# Mutating a minibinder against a DUF3577 protein

The target is a DUF3577 domain-containing protein from Pseudomonadota.

Target sequence: MSESSQASSPSSFFNLHVEGVGYLNRVRTVKPKKGQEFLACTVAALRGSDSDVSYTKFDCRVSGADAQAIVKRLENDVAADKAVIIGFRIADIYPEMFTFEKGDRKGQPGVSIKGRLLRIKFAKVNGEPIDVPQPARAEERESVPF

Starting minibinder: DHIQNMQLRGVANELARVVREMQEEGVTPETARDARQLILLAETFLEYFNITRRLRRRTERVIRQARALL

Computed backbone of the complex, before any changes:
């Protein structure tokens, strides 16, 4: 069982990472009964193939320091229903079962894919890029990998 | 950027399908929303990744077609 609300505690997570492009939604601050509040969001990640495009949703806690700053900057844009597209790295994904409590599926099981939003590689708000940190050795690269 | 070219090809194919639907059946709030979302995704790939000239030209053409209907 891994936990810590202590900012100075070292943390060690395995390197299970997923990367992609998708929409940033449902940015919010979660205030648990115990521990520090944290930023959370939903990433609707582009998935499939060139003949079958769809989305997978990740319910994320925002974990990286740079990612937290960027998501906080974007919070009002998301709340205003602007289209926010990000390149992302999400870590430590796992399924979490729940039971629908309302609607046509009430009483039925559902699954949420949880994760840690570790990095935002780039971001756009309604088609307009925003400033996101870039690798320092740009002149030796054709482009940032994303 | 081979993977990103594949992703954009998928987005462009889906946008083309929505364009055909709008042309044949008329524009609805749902198809307009879908087209606008796909345009933004396509433009993101064109901006941030190395896309082949052929795919870029095709994608830009489909975007123009979609915008003319919207």
């Amino acid at each position: 069982m891994s936990e810590s609300s202590q900012a100075s505690s070292p943390s060690s997570f395995f390197n299970l990472h997923v990367e992609g492009v998708g929409y940033l939604n449902r940015v919010r601050t979660v205030k648990p009964k115990k521990g520090q509040e944290f930023l959370a969001c939903t990433v609707a990640a582009l998935r499939g193939s060139d003949s079958d495009v769809s989305y997978t949703k990740f319910d994320c806690r925002v974990s990286g320091a740079d990612a937290q700053a960027i998501v906080k900057r974007l919070e009002n844009d998301v709340a205003a229903d602007k289209a926010v597209i990000i390149g992302f790295r999400i870590a430590d994904i796992y399924p979490e079962m729940f039971t629908f409590e309302k609607g046509d599926r009430k009483g039925q099981p559902g699954v949420s894919i949880k994760g840690r939003l570790l990095r935002i590689k780039f971001a756009k708000v309604n088609g307009e890029p925003i400033d996101v940190p870039q690798p320092a050795r740009a002149e030796e690269r054709e482009s940032v990998p994303f | 950027d081979h993977i990103q070219n594949m992703q954009l090809r998928g987005v462009a194919n889906e946008l083309a399908r929505v364009v055909r639907e709008m042309q044949e059946e008329g524009v609805t709030p749902e198809t307009a929303r879908d087209a606008r979302q796909l345009i933004l995704l396509a433009e993101t790939f064109l901006e941030y990744f190395n896309i082949t000239r052929r795919l870029r030209r095709r994608t830009e053409r489909v975007i123009r077609q979609a915008r003319a209907l919207l």

Every structure and binding effect described here was computed, not measured.

## Step 1: Met6His

Met6His, in the binder's first helix, ranked far worse than the starting design, which served as the template. Met6 had only grazed target Asp50, yet the histidine variant could not be placed reliably on the target. So slight a contact does not explain the loss.

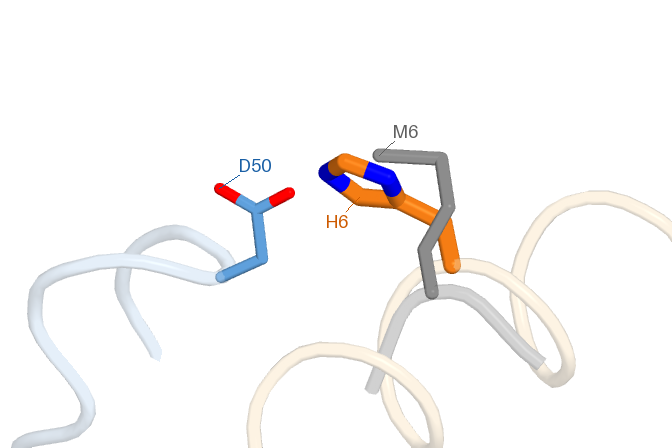
Met6His near target Asp50, with the old side chain in gray, the new one in orange and the target residue in blue. Only one of the repeated predictions is pictured each time, with dashes for its possible hydrogen bonds; the discussion ignores those that don't recur across predictions.

## Step 2: Leu41Ile

In helix 2, Leu41Ile gave a large predicted loss. Leu41 had nestled against target Tyr23, Tyr55 and Ile85, whereas the variant had no dependable binding mode. Isoleucine is similarly hydrophobic but branches closer to the backbone, which suggests that shape matters here. Leucine stayed.

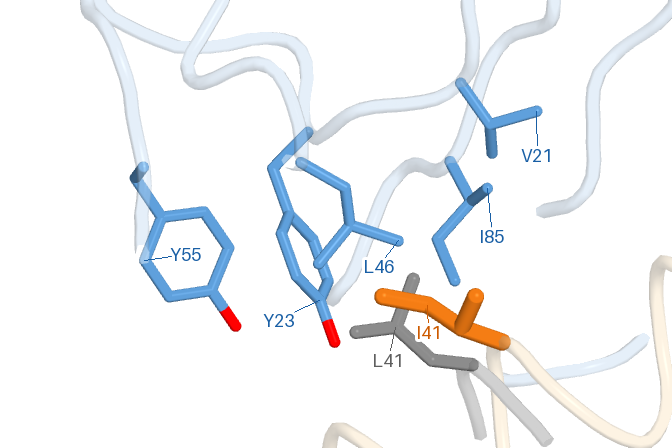
Leu41Ile with target Val21, Tyr23, Leu46, Tyr55 and Ile85.

## Step 3: Phe49Val

Phe49Val, in the loop after helix 2, was strongly disfavored by the calculation and was dropped. The ring had rested on target Val21 and Phe122, and without it the complex became uncertain. Valine was probably too short to cover these hydrophobic strand residues.

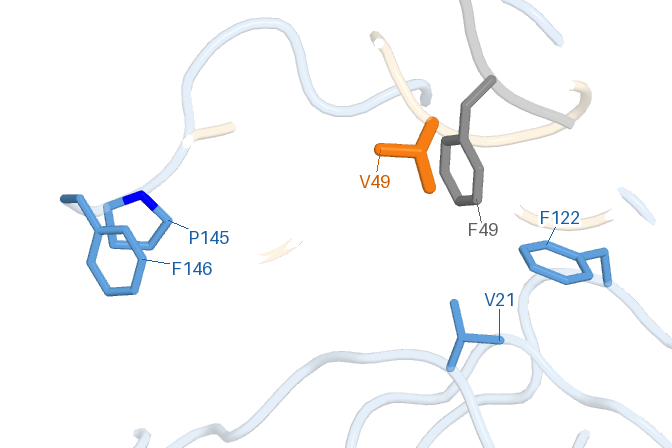
Phe49Val with target Val21, Phe122, Pro145 and Phe146.

## Step 4: Glu43Leu

The helix 2 mutation Glu43Leu was predicted to impair binding severely, leaving the template unchanged. Glu43 had made only marginal contact with target Lys124, and leucine yielded no trustworthy complex. Removing a negative charge near the lysine may have mattered, but the contacts alone do not account for the result.

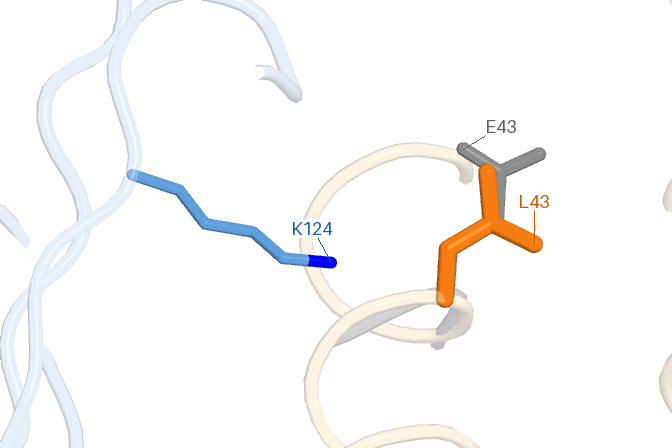
Glu43Leu beside target Lys124.

## Step 5: Gln37Met

Gln37Met, in helix 2, produced a predicted gain. The backbone hydrogen bond between this position and target Tyr23 persisted, and methionine added packing against Tyr23 and Ala83. Its flexible, nonpolar side chain plausibly suited a ring and a methyl group better than glutamine's amide had. Elsewhere, binder Gln7 came to lie against target Leu46, and binder Leu40 against target Asn126. This variant became the template.

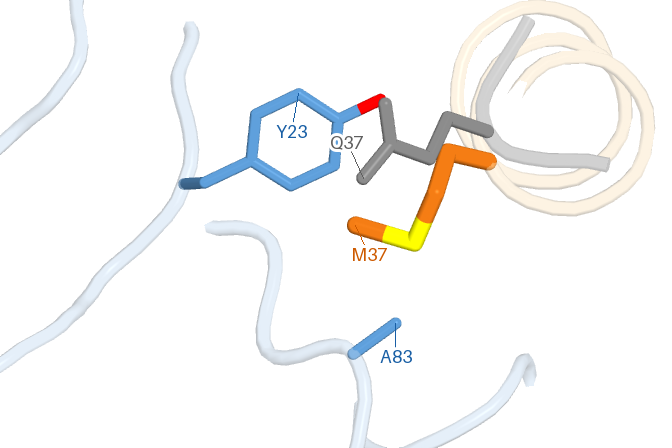
Gln37Met with target Tyr23 and Ala83.

## Step 6: Arg9Tyr

Arg9Tyr, in helix 1, ranked far worse than the new template and was set aside. Arg9 had both leaned on target Asp50 and formed a salt bridge with it. With tyrosine, no convincing arrangement emerged, perhaps because a neutral ring cannot replace that charge pairing.

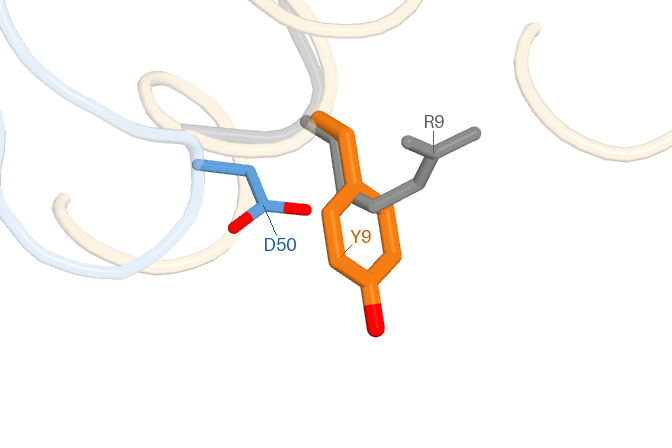
Arg9Tyr beside target Asp50.

## Step 7: Gly10Ile

At the next position in helix 1, Gly10Ile was predicted to be highly deleterious. Glycine had lightly brushed target Ser49, Asp50 and Val53, while the variant's placement was unresolved. A branched side chain may have crowded the helix's approach to the target loop holding Ser49 and Asp50. Glycine was retained.

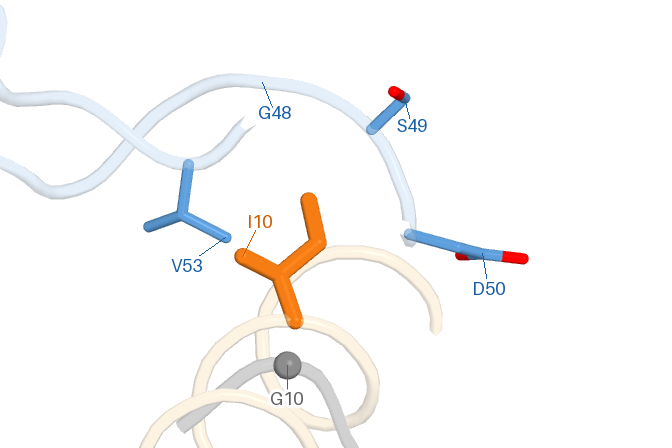
Gly10Ile with target Gly48, Ser49, Asp50 and Val53.

## Step 8: Phe45Tyr

Phe45Tyr, in helix 2, brought a large predicted loss and was not kept. Phe45 had lain against target Val21 and Leu46, and the variant could not be docked with confidence. Tyrosine adds only a hydroxyl, but that polar group is likely to be costly beside two aliphatic side chains that offer no hydrogen bond.

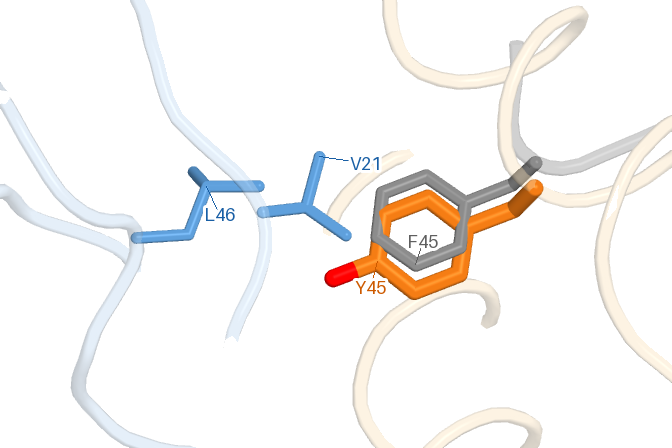
Phe45Tyr with target Val21 and Leu46.

## Step 9: Leu41Phe

Leu41Phe was heavily disfavored by the calculation, so leucine remained. In this template, Leu41 touched target Tyr23 and Ile85. Phenylalanine kept both and also reached Val21, Gly22, Leu46 and Tyr55. However, binder Gln7 and Val11 lost their hold on target Leu46, and binder Met37 lost its backbone hydrogen bond to target Tyr23.

The larger ring seems to have made its contacts at its neighbors' expense. Together with Leu41Ile, this points to a site that needs leucine's particular size and shape.

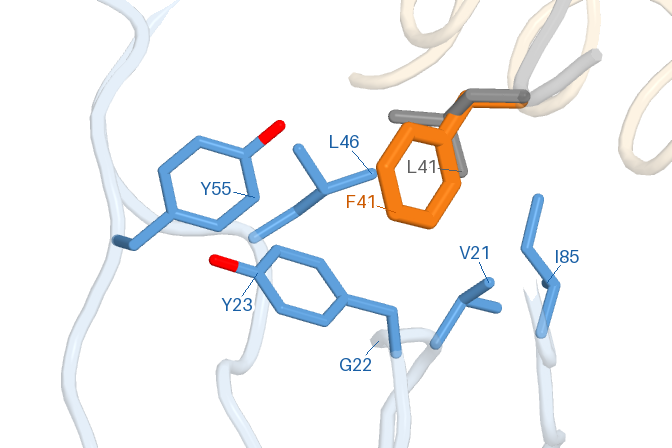
Leu41Phe with target Val21, Gly22, Tyr23, Leu46, Tyr55 and Ile85.

## Step 10: Tyr48Val

At the end of helix 2, Tyr48Val ranked much worse and was discarded. Tyrosine had spanned target Phe122 and Lys124, but valine reached only Phe122, and binder Gln7 also parted from target Leu46. A broad ring can lie along a lysine's hydrocarbon stem while meeting another aromatic residue, a reach that valine presumably lacked.

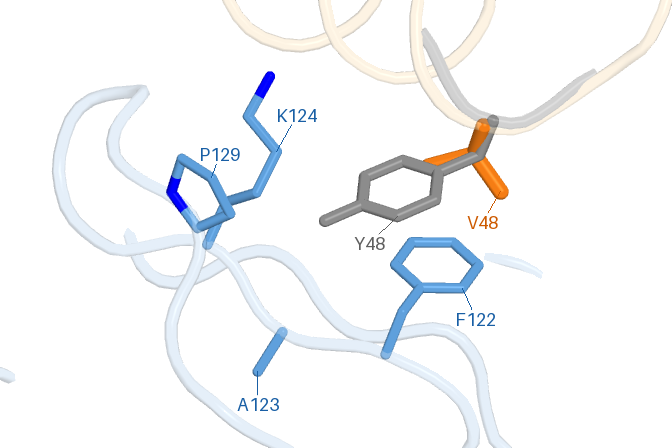
Tyr48Val with target Phe122, Ala123, Lys124 and Pro129.

## Step 11: Glu47Asp

Glu47Asp, in helix 2, was predicted to improve binding. Glutamate had formed a salt bridge with target Lys124, and aspartate preserved it while also packing against the lysine. Being one methylene shorter, it may have held the charge pair more snugly, with less flexibility to give up. The template now carried both Gln37Met and Glu47Asp.

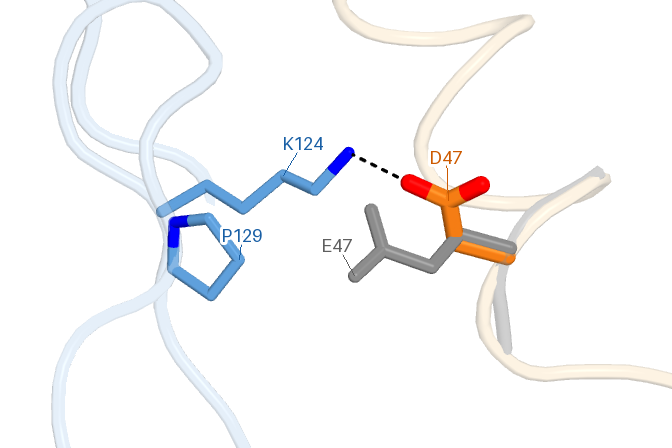
Glu47Asp with target Lys124 and Pro129.

## Step 12: Phe45Tyr

Repeated on the updated template, Phe45Tyr was again predicted to be strongly deleterious. This time a complex could be interpreted, with tyrosine still against target Val21 and Leu46. Binder Leu41 gained contact with Leu46, but binder Gln7 and Val11 lost theirs, and binder Arg9 no longer packed against target Asp50. Accommodating the hydroxyl apparently disturbed helix 1, and phenylalanine was kept.

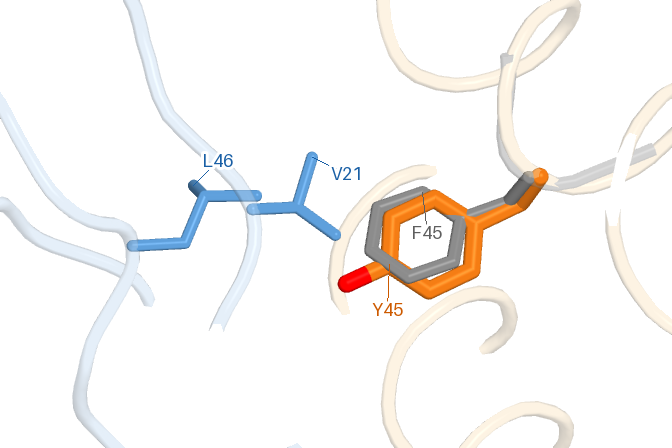
Phe45Tyr beside target Val21 and Leu46.

## Step 13: Gly10Ile

Gly10Ile was also revisited, and it ranked far below the template. Isoleucine pressed on target Ser49 and Asp50, which glycine had only skimmed, and binder Leu41 picked up target Leu46. Meanwhile, binder Arg9 lost both its packing and its salt bridge with Asp50, and binder Gln7 lost Leu46. As in step 7, the likeliest reading is that there was little room for a large side chain. Glycine stayed.

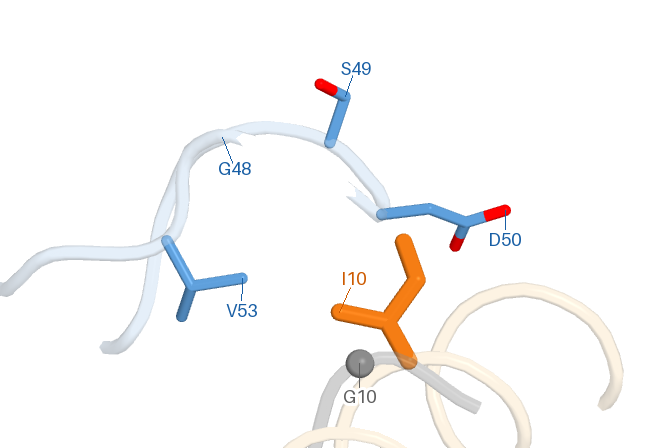
Gly10Ile near target Gly48, Ser49, Asp50 and Val53.

## Step 14: Glu14Phe

Glu14Phe, in helix 1, led to a steep predicted loss and was not carried forward. Neither residue touched the target consistently. Even so, binder Gln7 and Val11 came away from target Leu46 as binder Leu41 moved onto it, and the template's salt bridge between binder Arg33 and target Asp81 disappeared. The effect appears indirect, and the contacts do not reveal its cause.

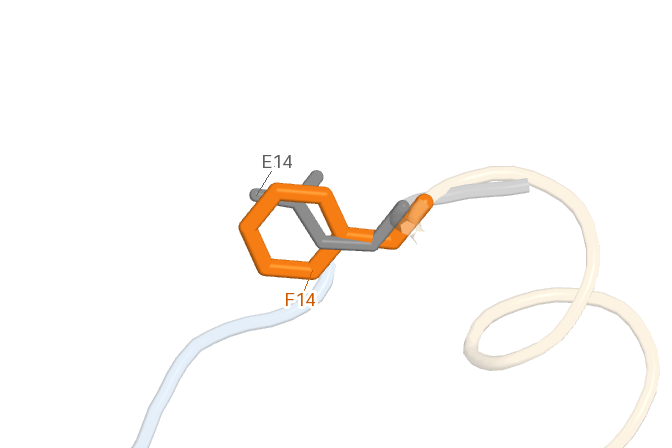
Glu14Phe, with no target residue near enough to be drawn.

## Step 15: Thr44Glu

For Thr44Glu, in helix 2, the prediction was badly impaired binding. Thr44 had sat against target Ile85 and Phe122, and the variant had no reliable bound position. Glutamate would probably have pushed a longer, charged group into a hydrophobic patch, despite the nearby target Lys124. The template kept threonine.

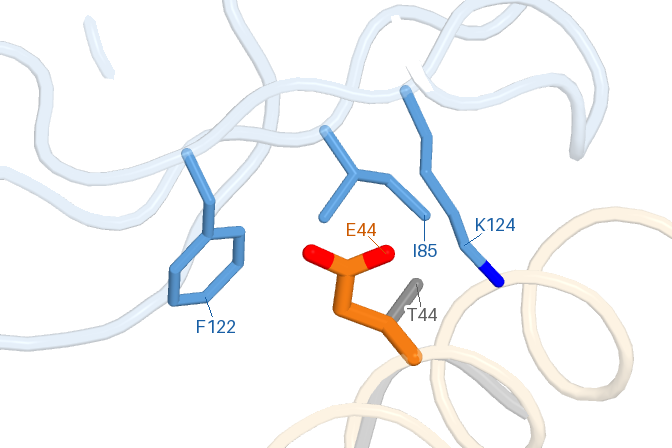
Thr44Glu, laid onto the earlier design's pose, with target Ile85, Phe122 and Lys124.

## Step 16: Asp34Glu

Asp34Glu, in helix 2, was predicted to be roughly neutral, and the template stood. Neither acid made a lasting contact with the target, so lengthening the side chain while keeping its charge presumably changed little.

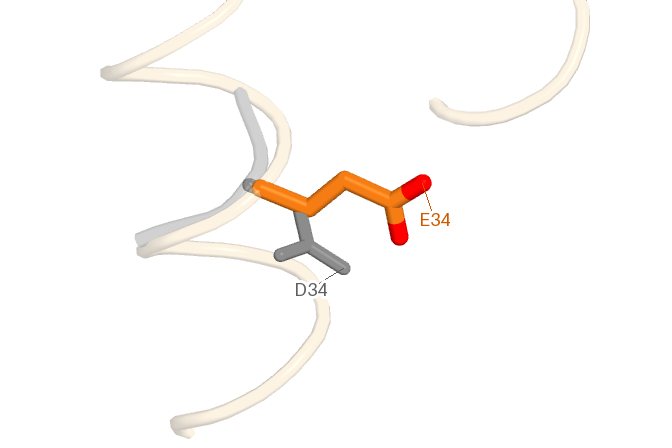
Asp34Glu, with no target residue within drawing distance.

## The final design

The best design combined Gln37Met and Glu47Asp. It ranked far better than the starting design, and its interface was predicted with confidence.

Final sequence: DHIQNMQLRGVANELARVVREMQEEGVTPETARDARMLILLAETFLDYFNITRRLRRRTERVIRQARALL

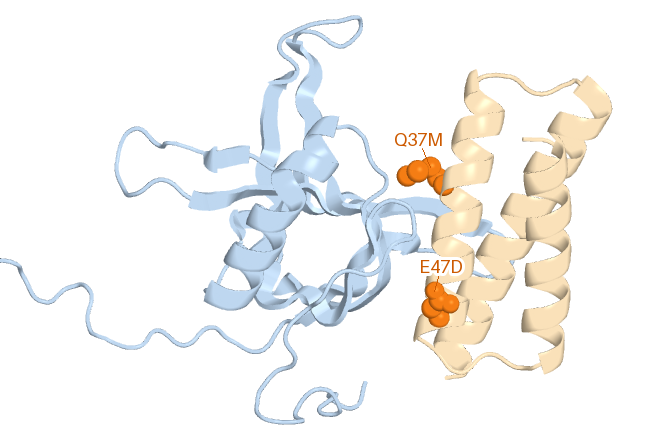
The whole final complex, with the target in pale blue, the binder in pale orange and the side chains from Gln37Met and Glu47Asp as orange spheres.

## What this target wants from a binder

The predictions favor a largely nonpolar face on helix 2 and its following loop, fitted to target Val21, Tyr23, Leu46, Ile85 and Phe122. On the binder, that means leucine at 41, a compact uncharged residue such as threonine at 44, phenylalanine at 45, and large aromatic side chains at 48 and 49. Methionine at 37 extends this face over target Tyr23 and Ala83.

Around that patch, the calculation favors complementary charges: binder Arg9 with target Asp50, binder Arg33 with target Asp81, and an acid at 47, preferably aspartate, with target Lys124. Helix 1 also contributes Gln7 and Val11 against target Leu46, and a hydrogen bond from Asn13 to the backbone of target Asp50. Positions 7, 11, 13 and 33 were never mutated, so their roles rest on the modelled structure alone.

The predictions argue against adding bulk at binder positions 10 or 41, branching near the backbone at 41, placing a charge at 44 or a hydroxyl at 45, shrinking the rings at 48 and 49, and removing the charge at 9. They also favor keeping Met6, Glu14 and Glu43 over the replacements tried, although these residues made little or no contact. New contacts at a mutated position were favored only when the rest of the interface largely held.